# Reshaping a nanobody against phage regulatory protein CII

A leucine in a loop of phage regulatory protein CII (CP76), from Halomonas, marked the site studied here. In the starting model, several nanobody side chains gathered around it, while others reached the nearby helices. All structures and effects on binding described here were computed, and none was measured.

Target sequence: MSKRWPTSKERAEREILPLNLALYHAARDYLGGGKAIAAIYGLPATTLQHRLNPNAENHKLTIDDLEHVLEATRDPRILDSLLALVPGAHWFEYQEATNECSEQHLLNSVANLSSQVSELLTRISEHRRDGKYHDHEKAELEKLKGQLFGAVQALLVCAQQFDGEVSHG

Starting nanobody: QVQLVESGGGLVQAGGSLRLSCAASGYTFSNYQYGWYRQAPGKERELVAGISWNPSLIYYADSVKGRFTISRDNAKNTVYLQMNSLKPEDTAVYYCAAPVPGRYPKYYWGQGTQVTVSS

Backbone model:
Amino acid sequence: MSKRWPTSKERAEREILPLNLALYHAARDYLGGGKAIAAIYGLPATTLQHRLNPNAENHKLTIDDLEHVLEATRDPRILDSLLALVPGAHWFEYQEATNECSEQHLLNSVANLSSQVSELLTRISEHRRDGKYHDHEKAELEKLKGQLFGAVQALLVCAQQFDGEVSHG
Amino acid sequence: QVQLVESGGGLVQAGGSLRLSCAASGYTFSNYQYGWYRQAPGKERELVAGISWNPSLIYYADSVKGRFTISRDNAKNTVYLQMNSLKPEDTAVYYCAAPVPGRYPKYYWGQGTQVTVSS
């Protein structure tokens, strides 16, 4: 049996933790726990573990602790907890963009973005006509939303790298 | 369900080298952290090395620093442990591990591969 990372829908359905608990659990779930994270960043292991401990009466997490735990773990619960403070905010992960953008890649990116917009508008129109908003339609729209944001990112990354010159080694 | 399959163990003389491999299947390899644990007879399982999704974020136990190197190959969904300058004290069953998302303290474990270092 296989198990994969949660989808965006599955993450939206999870219980959102307070930031301190999200950090605590992220560090505990890391292989080797807070001790391993401290070792990675050259920190005293007992100090980091103490600050993360939710049962310590005046424990005080630092901004550096947040950055270290988030970077080491990439735990989605941390970002979920932060964005819960801002109604309507959401986060996405993209794959790392390529380093090269040709003129053809730029044109393909524009075409892809246009196609994604058209698909989204079509699906909204179809859902509007039947007068319902079922669970499978919510999942479909979440998928299309992610694809649209991916297309926007791909276009922008490509445009930022385009300069008309090619470096030769 | 995730499977982790270790390979590369065996018998080696002290001062020798072995390279362990851990093939992961059934999930998105590049988003996860992985570690190597070992367990000698009558001892508790101990973390030897860990590697985050960012392959530059690496942990080593003090007993293996400078001798062991952990790495990952996302294209092959495989984690490696290069073990150099092996000592008889490194004799153990070596396990690959990854956390179960959202289920602390649950981990996926491989079956283990025996490493025996003779004097």

Residues are numbered sequentially along each chain, not by an antibody scheme. Initially, binder Q33, Y37, L47 and Y107 surrounded that leucine, target L31. In the binder's CDR2, S52 hydrogen-bonded to target Y30, W53 lay against target R74, and L57 and Y59 covered target A36, A39 and I40. Each variant was made from, and compared with, the incumbent, the best design so far.

## Y27I, Y59R and R103M

With Y27I, Y59R and R103M, predicted affinity decreased. Of the replaced residues, only Y59 had made steady contact, resting on target A36 and A39. Such small nonpolar side chains probably suit a flat ring better than a charged arginine, but no reliable pose emerged to check this.

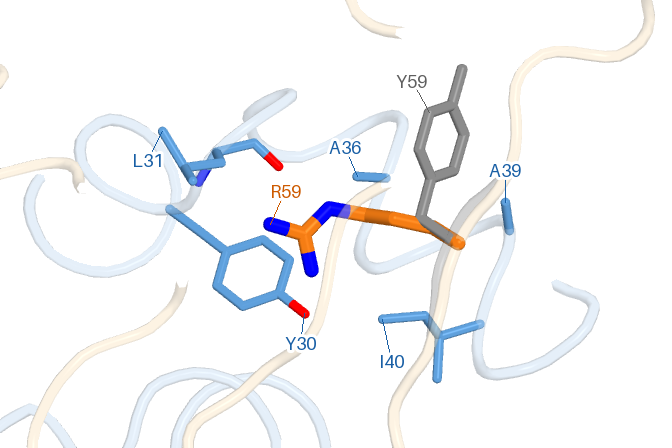
Y59R near target A36, A39 and I40, with the variant laid onto the earlier pose (old side chain gray, new orange, target residues blue). Here and below, any dashes link polar atoms that lie close in one sampled model; the text goes by what most predictions agree on, which may be fewer bonds.

## G26P and Y59S

The variant carrying G26P and Y59S ranked lower. It could not be placed confidently on the target. Serine was probably too small to cover the two target alanines, although proline at binder position 26, previously without steady contact, might also have strained CDR1.

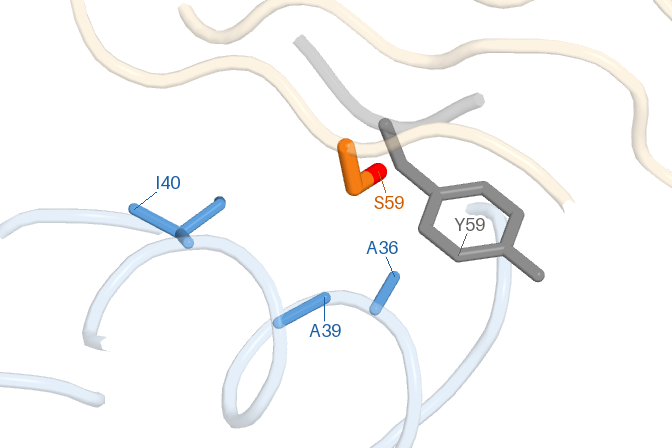
Y59S beside target A36, A39 and I40.

## N31G, Y59I and A97E

Combining N31G, Y59I and A97E gave a poorer predicted binder, with an uncertain pose. Binder N31 and A97 had only grazed target R74 and L31, respectively. Isoleucine kept position 59 hydrophobic but lacked tyrosine's broad face, and glutamate may have brought an unwelcome charge near the target leucine.

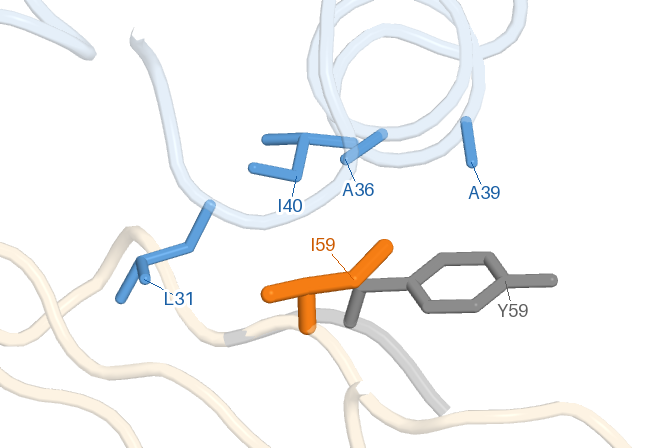
Y59I with target L31, A36, A39 and I40.

## Y34F and R103Y

Together, Y34F and R103Y were expected to enhance affinity, and both were carried forward. In CDR3, R103 had lacked a steady partner, whereas Y103 lay against target R14 and R77 and hydrogen-bonded to target D80. A neutral aromatic ring plausibly suited those arginines better than another positive charge.

The pose also shifted: the backbone of binder G102 gained a hydrogen bond to target R77, and binder Y107 left target L31. Position 34 only brushed that leucine before and after, though an indirect contribution could not be excluded.

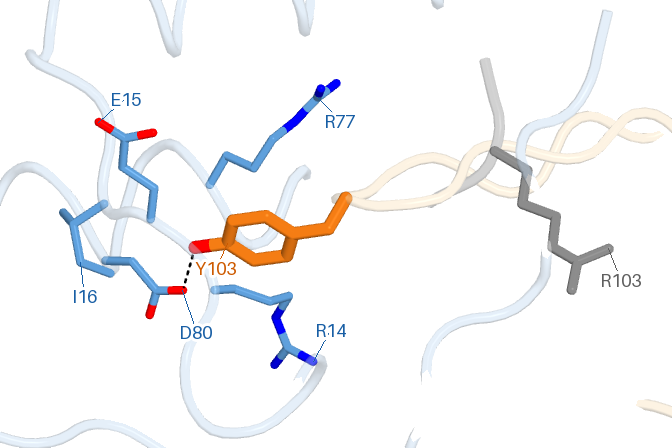
R103Y near target R14, R77 and D80, with the old binder laid onto the new pose.

## I58T and Y104T

Introducing I58T and Y104T lowered predicted affinity. Binder position 58 remained in marginal contact with target I40, but T104 lost the tyrosine's packing against target P6. The hydrogen bond from binder S52 to target Y30 also disappeared. Either loss may have contributed.

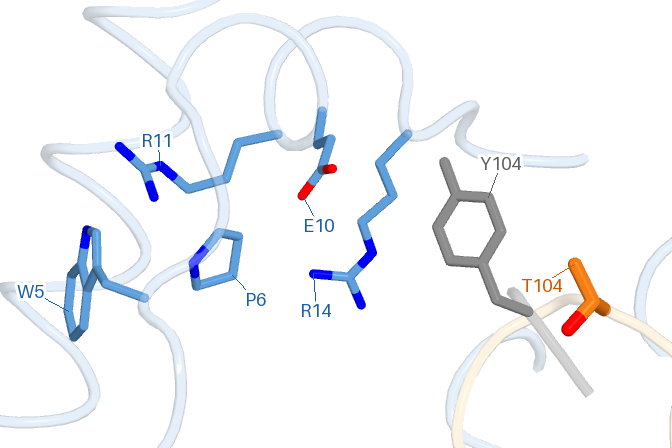
Y104T with target W5, P6, E10, R11 and R14.

## L57F and P105I

The L57F and P105I variant ranked far lower and had no dependable pose. Binder L57 had fitted among target I40, Y41 and E71, where a rigid phenyl ring may have been too bulky. Replacing P105, which had rested on target D29, could also have loosened CDR3.

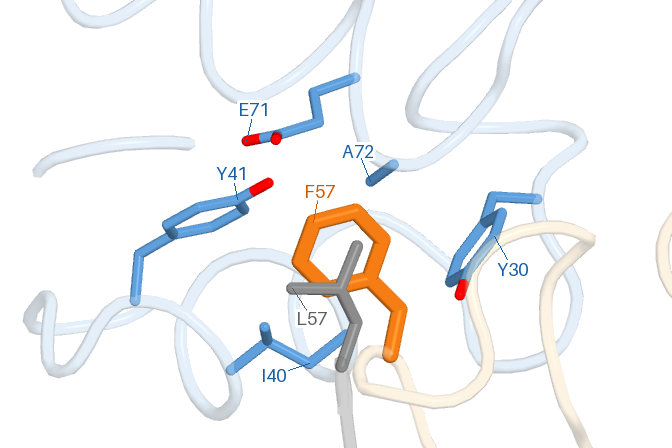
L57F among target I40, Y41, E71 and A72.

## Y59I, G102R and Y103E

Predicted affinity decreased sharply with Y59I, G102R and Y103E. The complex could not be modelled confidently, but the old contacts suggested several problems. Two rings that had packed on the target were gone, arginine arrived where glycine had bonded to positive target R77, and glutamate arrived where tyrosine had bonded to negative target D80.

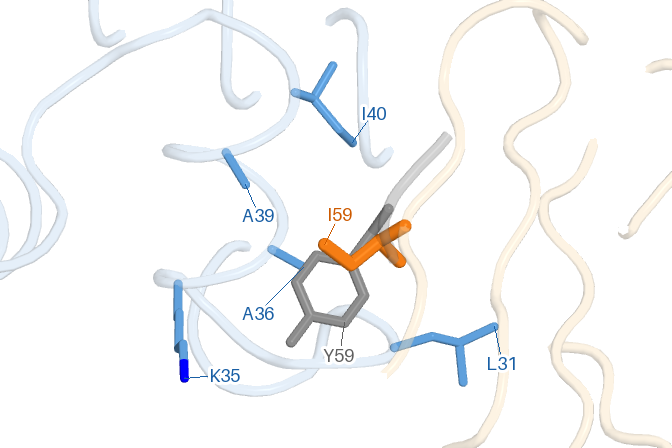
Y59I beside target K35, A36, A39 and I40.

## N31D and Q33S

The variant with N31D and Q33S was predicted to bind more tightly and became the incumbent. In CDR1, D31 turned a hydrogen bond with target R74 into a salt bridge, although it lay near the like charge of target E93. S33 gave up glutamine's contacts with target L31, but kept packing on target Y30 and gained a hydrogen bond to it.

Elsewhere, binder Y107 gained hydrogen bonds to the backbone of target Y30 and L31, perhaps because the smaller serine left room. The binder G102 backbone bonded to target D75, while binder S52 lost its bond to target Y30. Neither substitution could be credited alone.

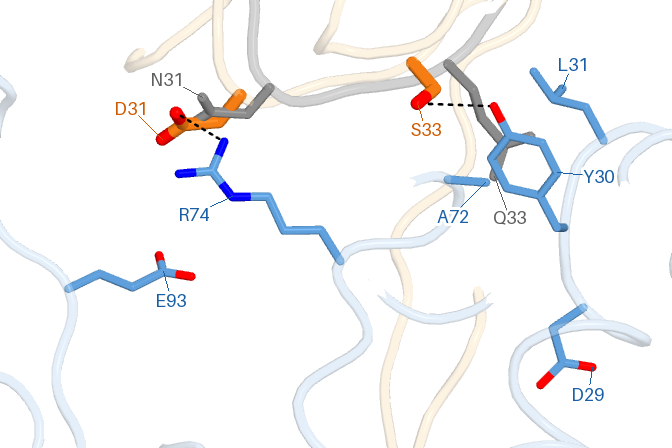
Q33S and N31D with target Y30, L31, R74 and E93.

## S30R, L57N and Y107L

S30R, L57N and Y107L produced a much poorer predicted binder, whose placement was unresolved. Leucine lacked the hydroxyl that had presumably anchored binder Y107 to the backbone of target D29, Y30 and L31. Asparagine made the partner of target I40 polar, and binder R30 may have been repelled by nearby target R74.

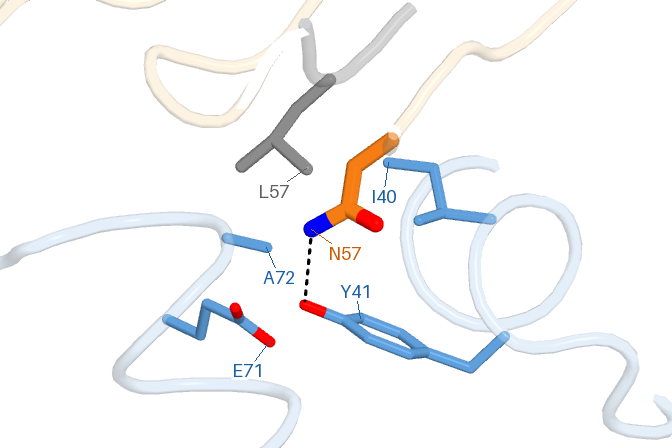
L57N near target I40, Y41, E71 and A72.

## S52Y, W53D and K106Y

The combination of S52Y, W53D and K106Y was expected to reduce affinity greatly. No trustworthy pose was found. Binder S52 and W53 had hydrogen-bonded to the backbone of target A72 and E71, respectively, and binder K106 had touched target W5. Tyrosine may have crowded position 52, while aspartate removed the indole packed against target E71 and R74 and risked repelling the glutamate.

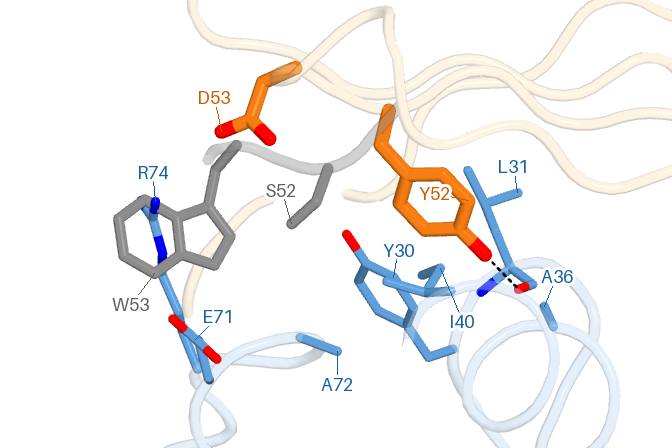
S52Y and W53D with target Y30, E71, A72 and R74.

## Y59R, Y104W and K106V

With Y59R, Y104W and K106V, the design ranked far lower and lacked a reliable pose. In the incumbent, binder Y104 had packed on target K3, P6 and R11, and K106 on target W5. Disturbing these contacts may have compounded the loss of the Y59 ring.

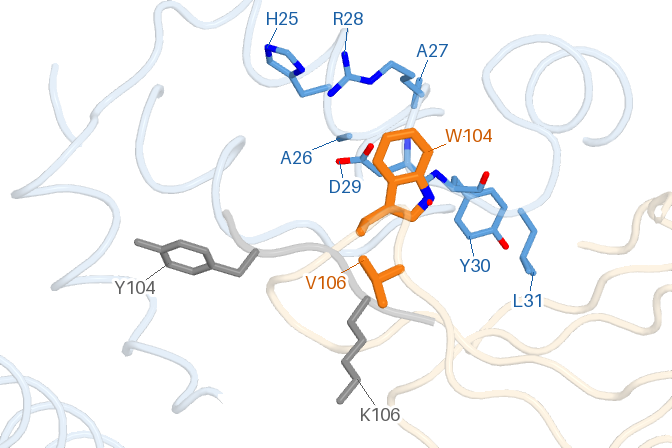
Y104W and K106V near target residues H25 to L31, with the variant laid onto the earlier pose.

## S30V, S52N and P99Y

Predicted affinity increased with S30V, S52N and P99Y, and all three were retained. Binder P99 had touched only target L31, whereas Y99 covered both Y30 and L31. Binder N52 kept the bond to the target A72 backbone and restored one to target Y30, while V30 made no steady contact. Fuller enclosure of the target loop was a plausible explanation, though the substitutions were not separated.

CDR3 also adjusted. Binder P101 moved from target D75 to R74, binder G102 lost its backbone hydrogen bonds, and binder Y103 gained packing on target P76 and D80.

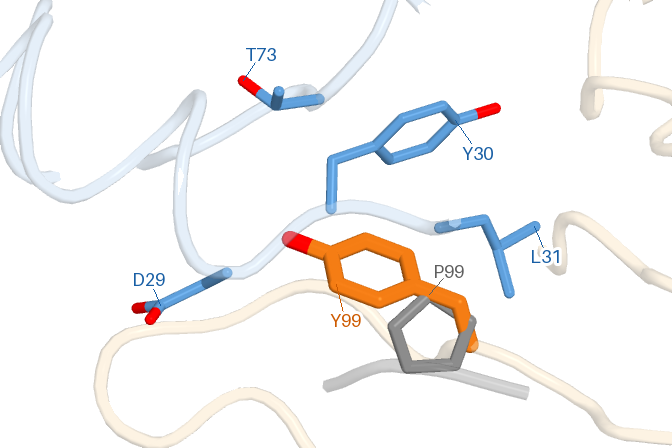
P99Y beside target D29, Y30, L31 and T73.

## Y59R and P105L

Pairing Y59R with P105L gave a variant predicted to bind far more weakly. Its pose was uncertain. The substitutions removed both the aromatic cover over target A36, A39 and I40 and the proline against target D29, and either could have been costly.

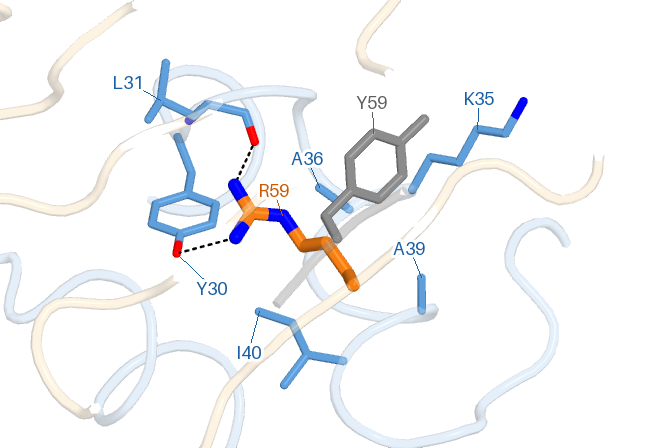
Y59R with target K35, A36, A39 and I40.

## S33M, Y99H and G102L

A large decrease in predicted affinity followed S33M, Y99H and G102L, and no convincing complex emerged. Binder S33 and Y99 had both packed on target Y30. Methionine removed serine's hydrogen-bonding hydroxyl and may have crowded that ring, while histidine offered a smaller, more polar surface. Binder G102 had only skimmed target D75 and P76, so its role was unclear.

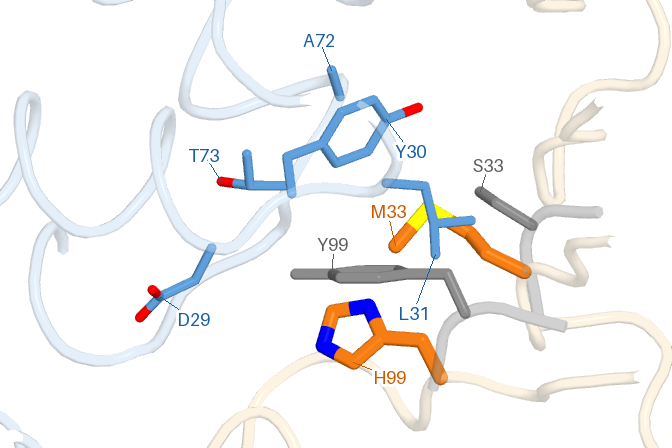
S33M and Y99H around target D29, Y30 and L31.

## Y99R and Y103W

The variant bearing Y99R and Y103W ranked far lower. Yet binder R99 still packed on target Y30 and L31, adding hydrogen bonds to the backbone of target D29 and T73. Binder W103 kept the bond to target D80 and exchanged target R77 for R14 and W91. Binder S33 lost its hold on target Y30, which may have mattered, but the contacts did not readily explain so large a decline.

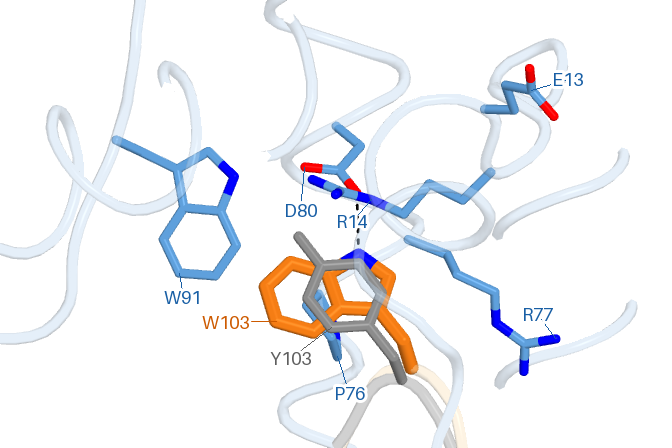
Y103W among target R14, P76, R77, D80 and W91.

## G102V, Y103K and Y104K

G102V, Y103K and Y104K left predicted affinity about unchanged, and the incumbent stayed. Neither lysine made steady contact, whereas binder Y103 had engaged target P76, R77 and D80, and Y104 target E13. New packing of V102 on target P76 may have compensated, or the tyrosines may have contributed less than their contacts suggested.

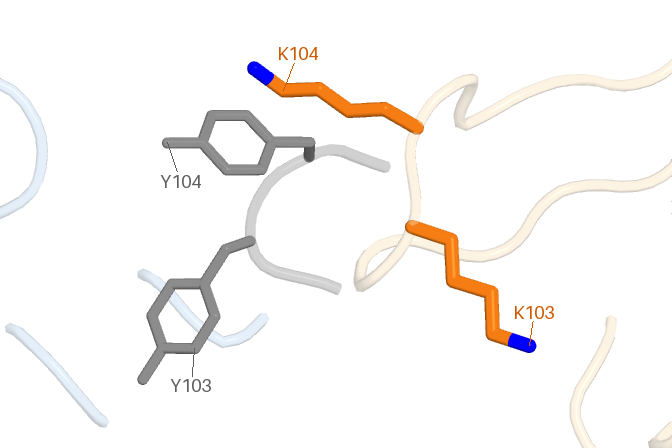
Y103K and Y104K, with the old binder laid onto the new pose and no target residue close enough to draw.

## S30V, N31D, Q33S, Y34F, S52N, P99Y and R103Y together

The best design carried these seven substitutions and ranked far higher than the start. Its interface was predicted with moderate confidence.

Final nanobody: QVQLVESGGGLVQAGGSLRLSCAASGYTFVDYSFGWYRQAPGKERELVAGINWNPSLIYYADSVKGRFTISRDNAKNTVYLQMNSLKPEDTAVYYCAAYVPGYYPKYYWGQGTQVTVSS

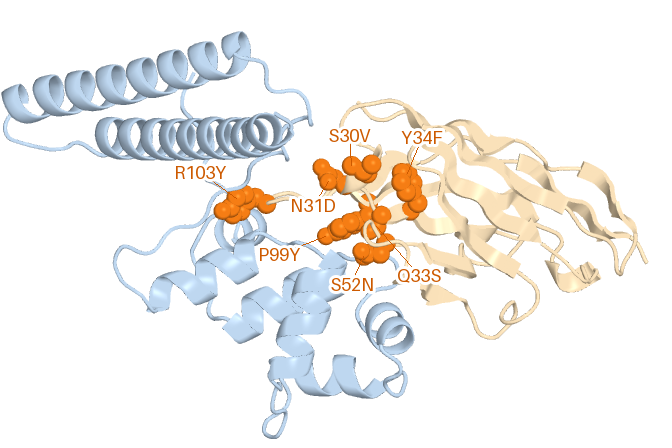
The whole final complex, with the target pale blue, the binder pale orange and side chains that differ from the start as orange spheres.

The predictions favored a binder that enclosed target Y30 and L31. Compact polar side chains at binder positions 33 and 52 hydrogen-bonded to the tyrosine, while binder Y37, L47, Y99 and Y107 packed around the leucine, with Y107 also bonding to the loop backbone. Target R74 was met by an acid at binder position 31 and by the W53 indole. The nonpolar patch around target I40 appeared to suit leucine at binder position 57 and tyrosine at 59, since every variant replacing either ranked lower. Tyrosines at 103 and 104 made contacts but were replaceable in one combination.

Because substitutions always came in groups, these preferences remained inferences. The predictions argued against losing the rings at binder positions 53, 59 and 107 or the proline at 105, placing bulky residues at 33 or 52, and exchanging Y99 for histidine or arginine.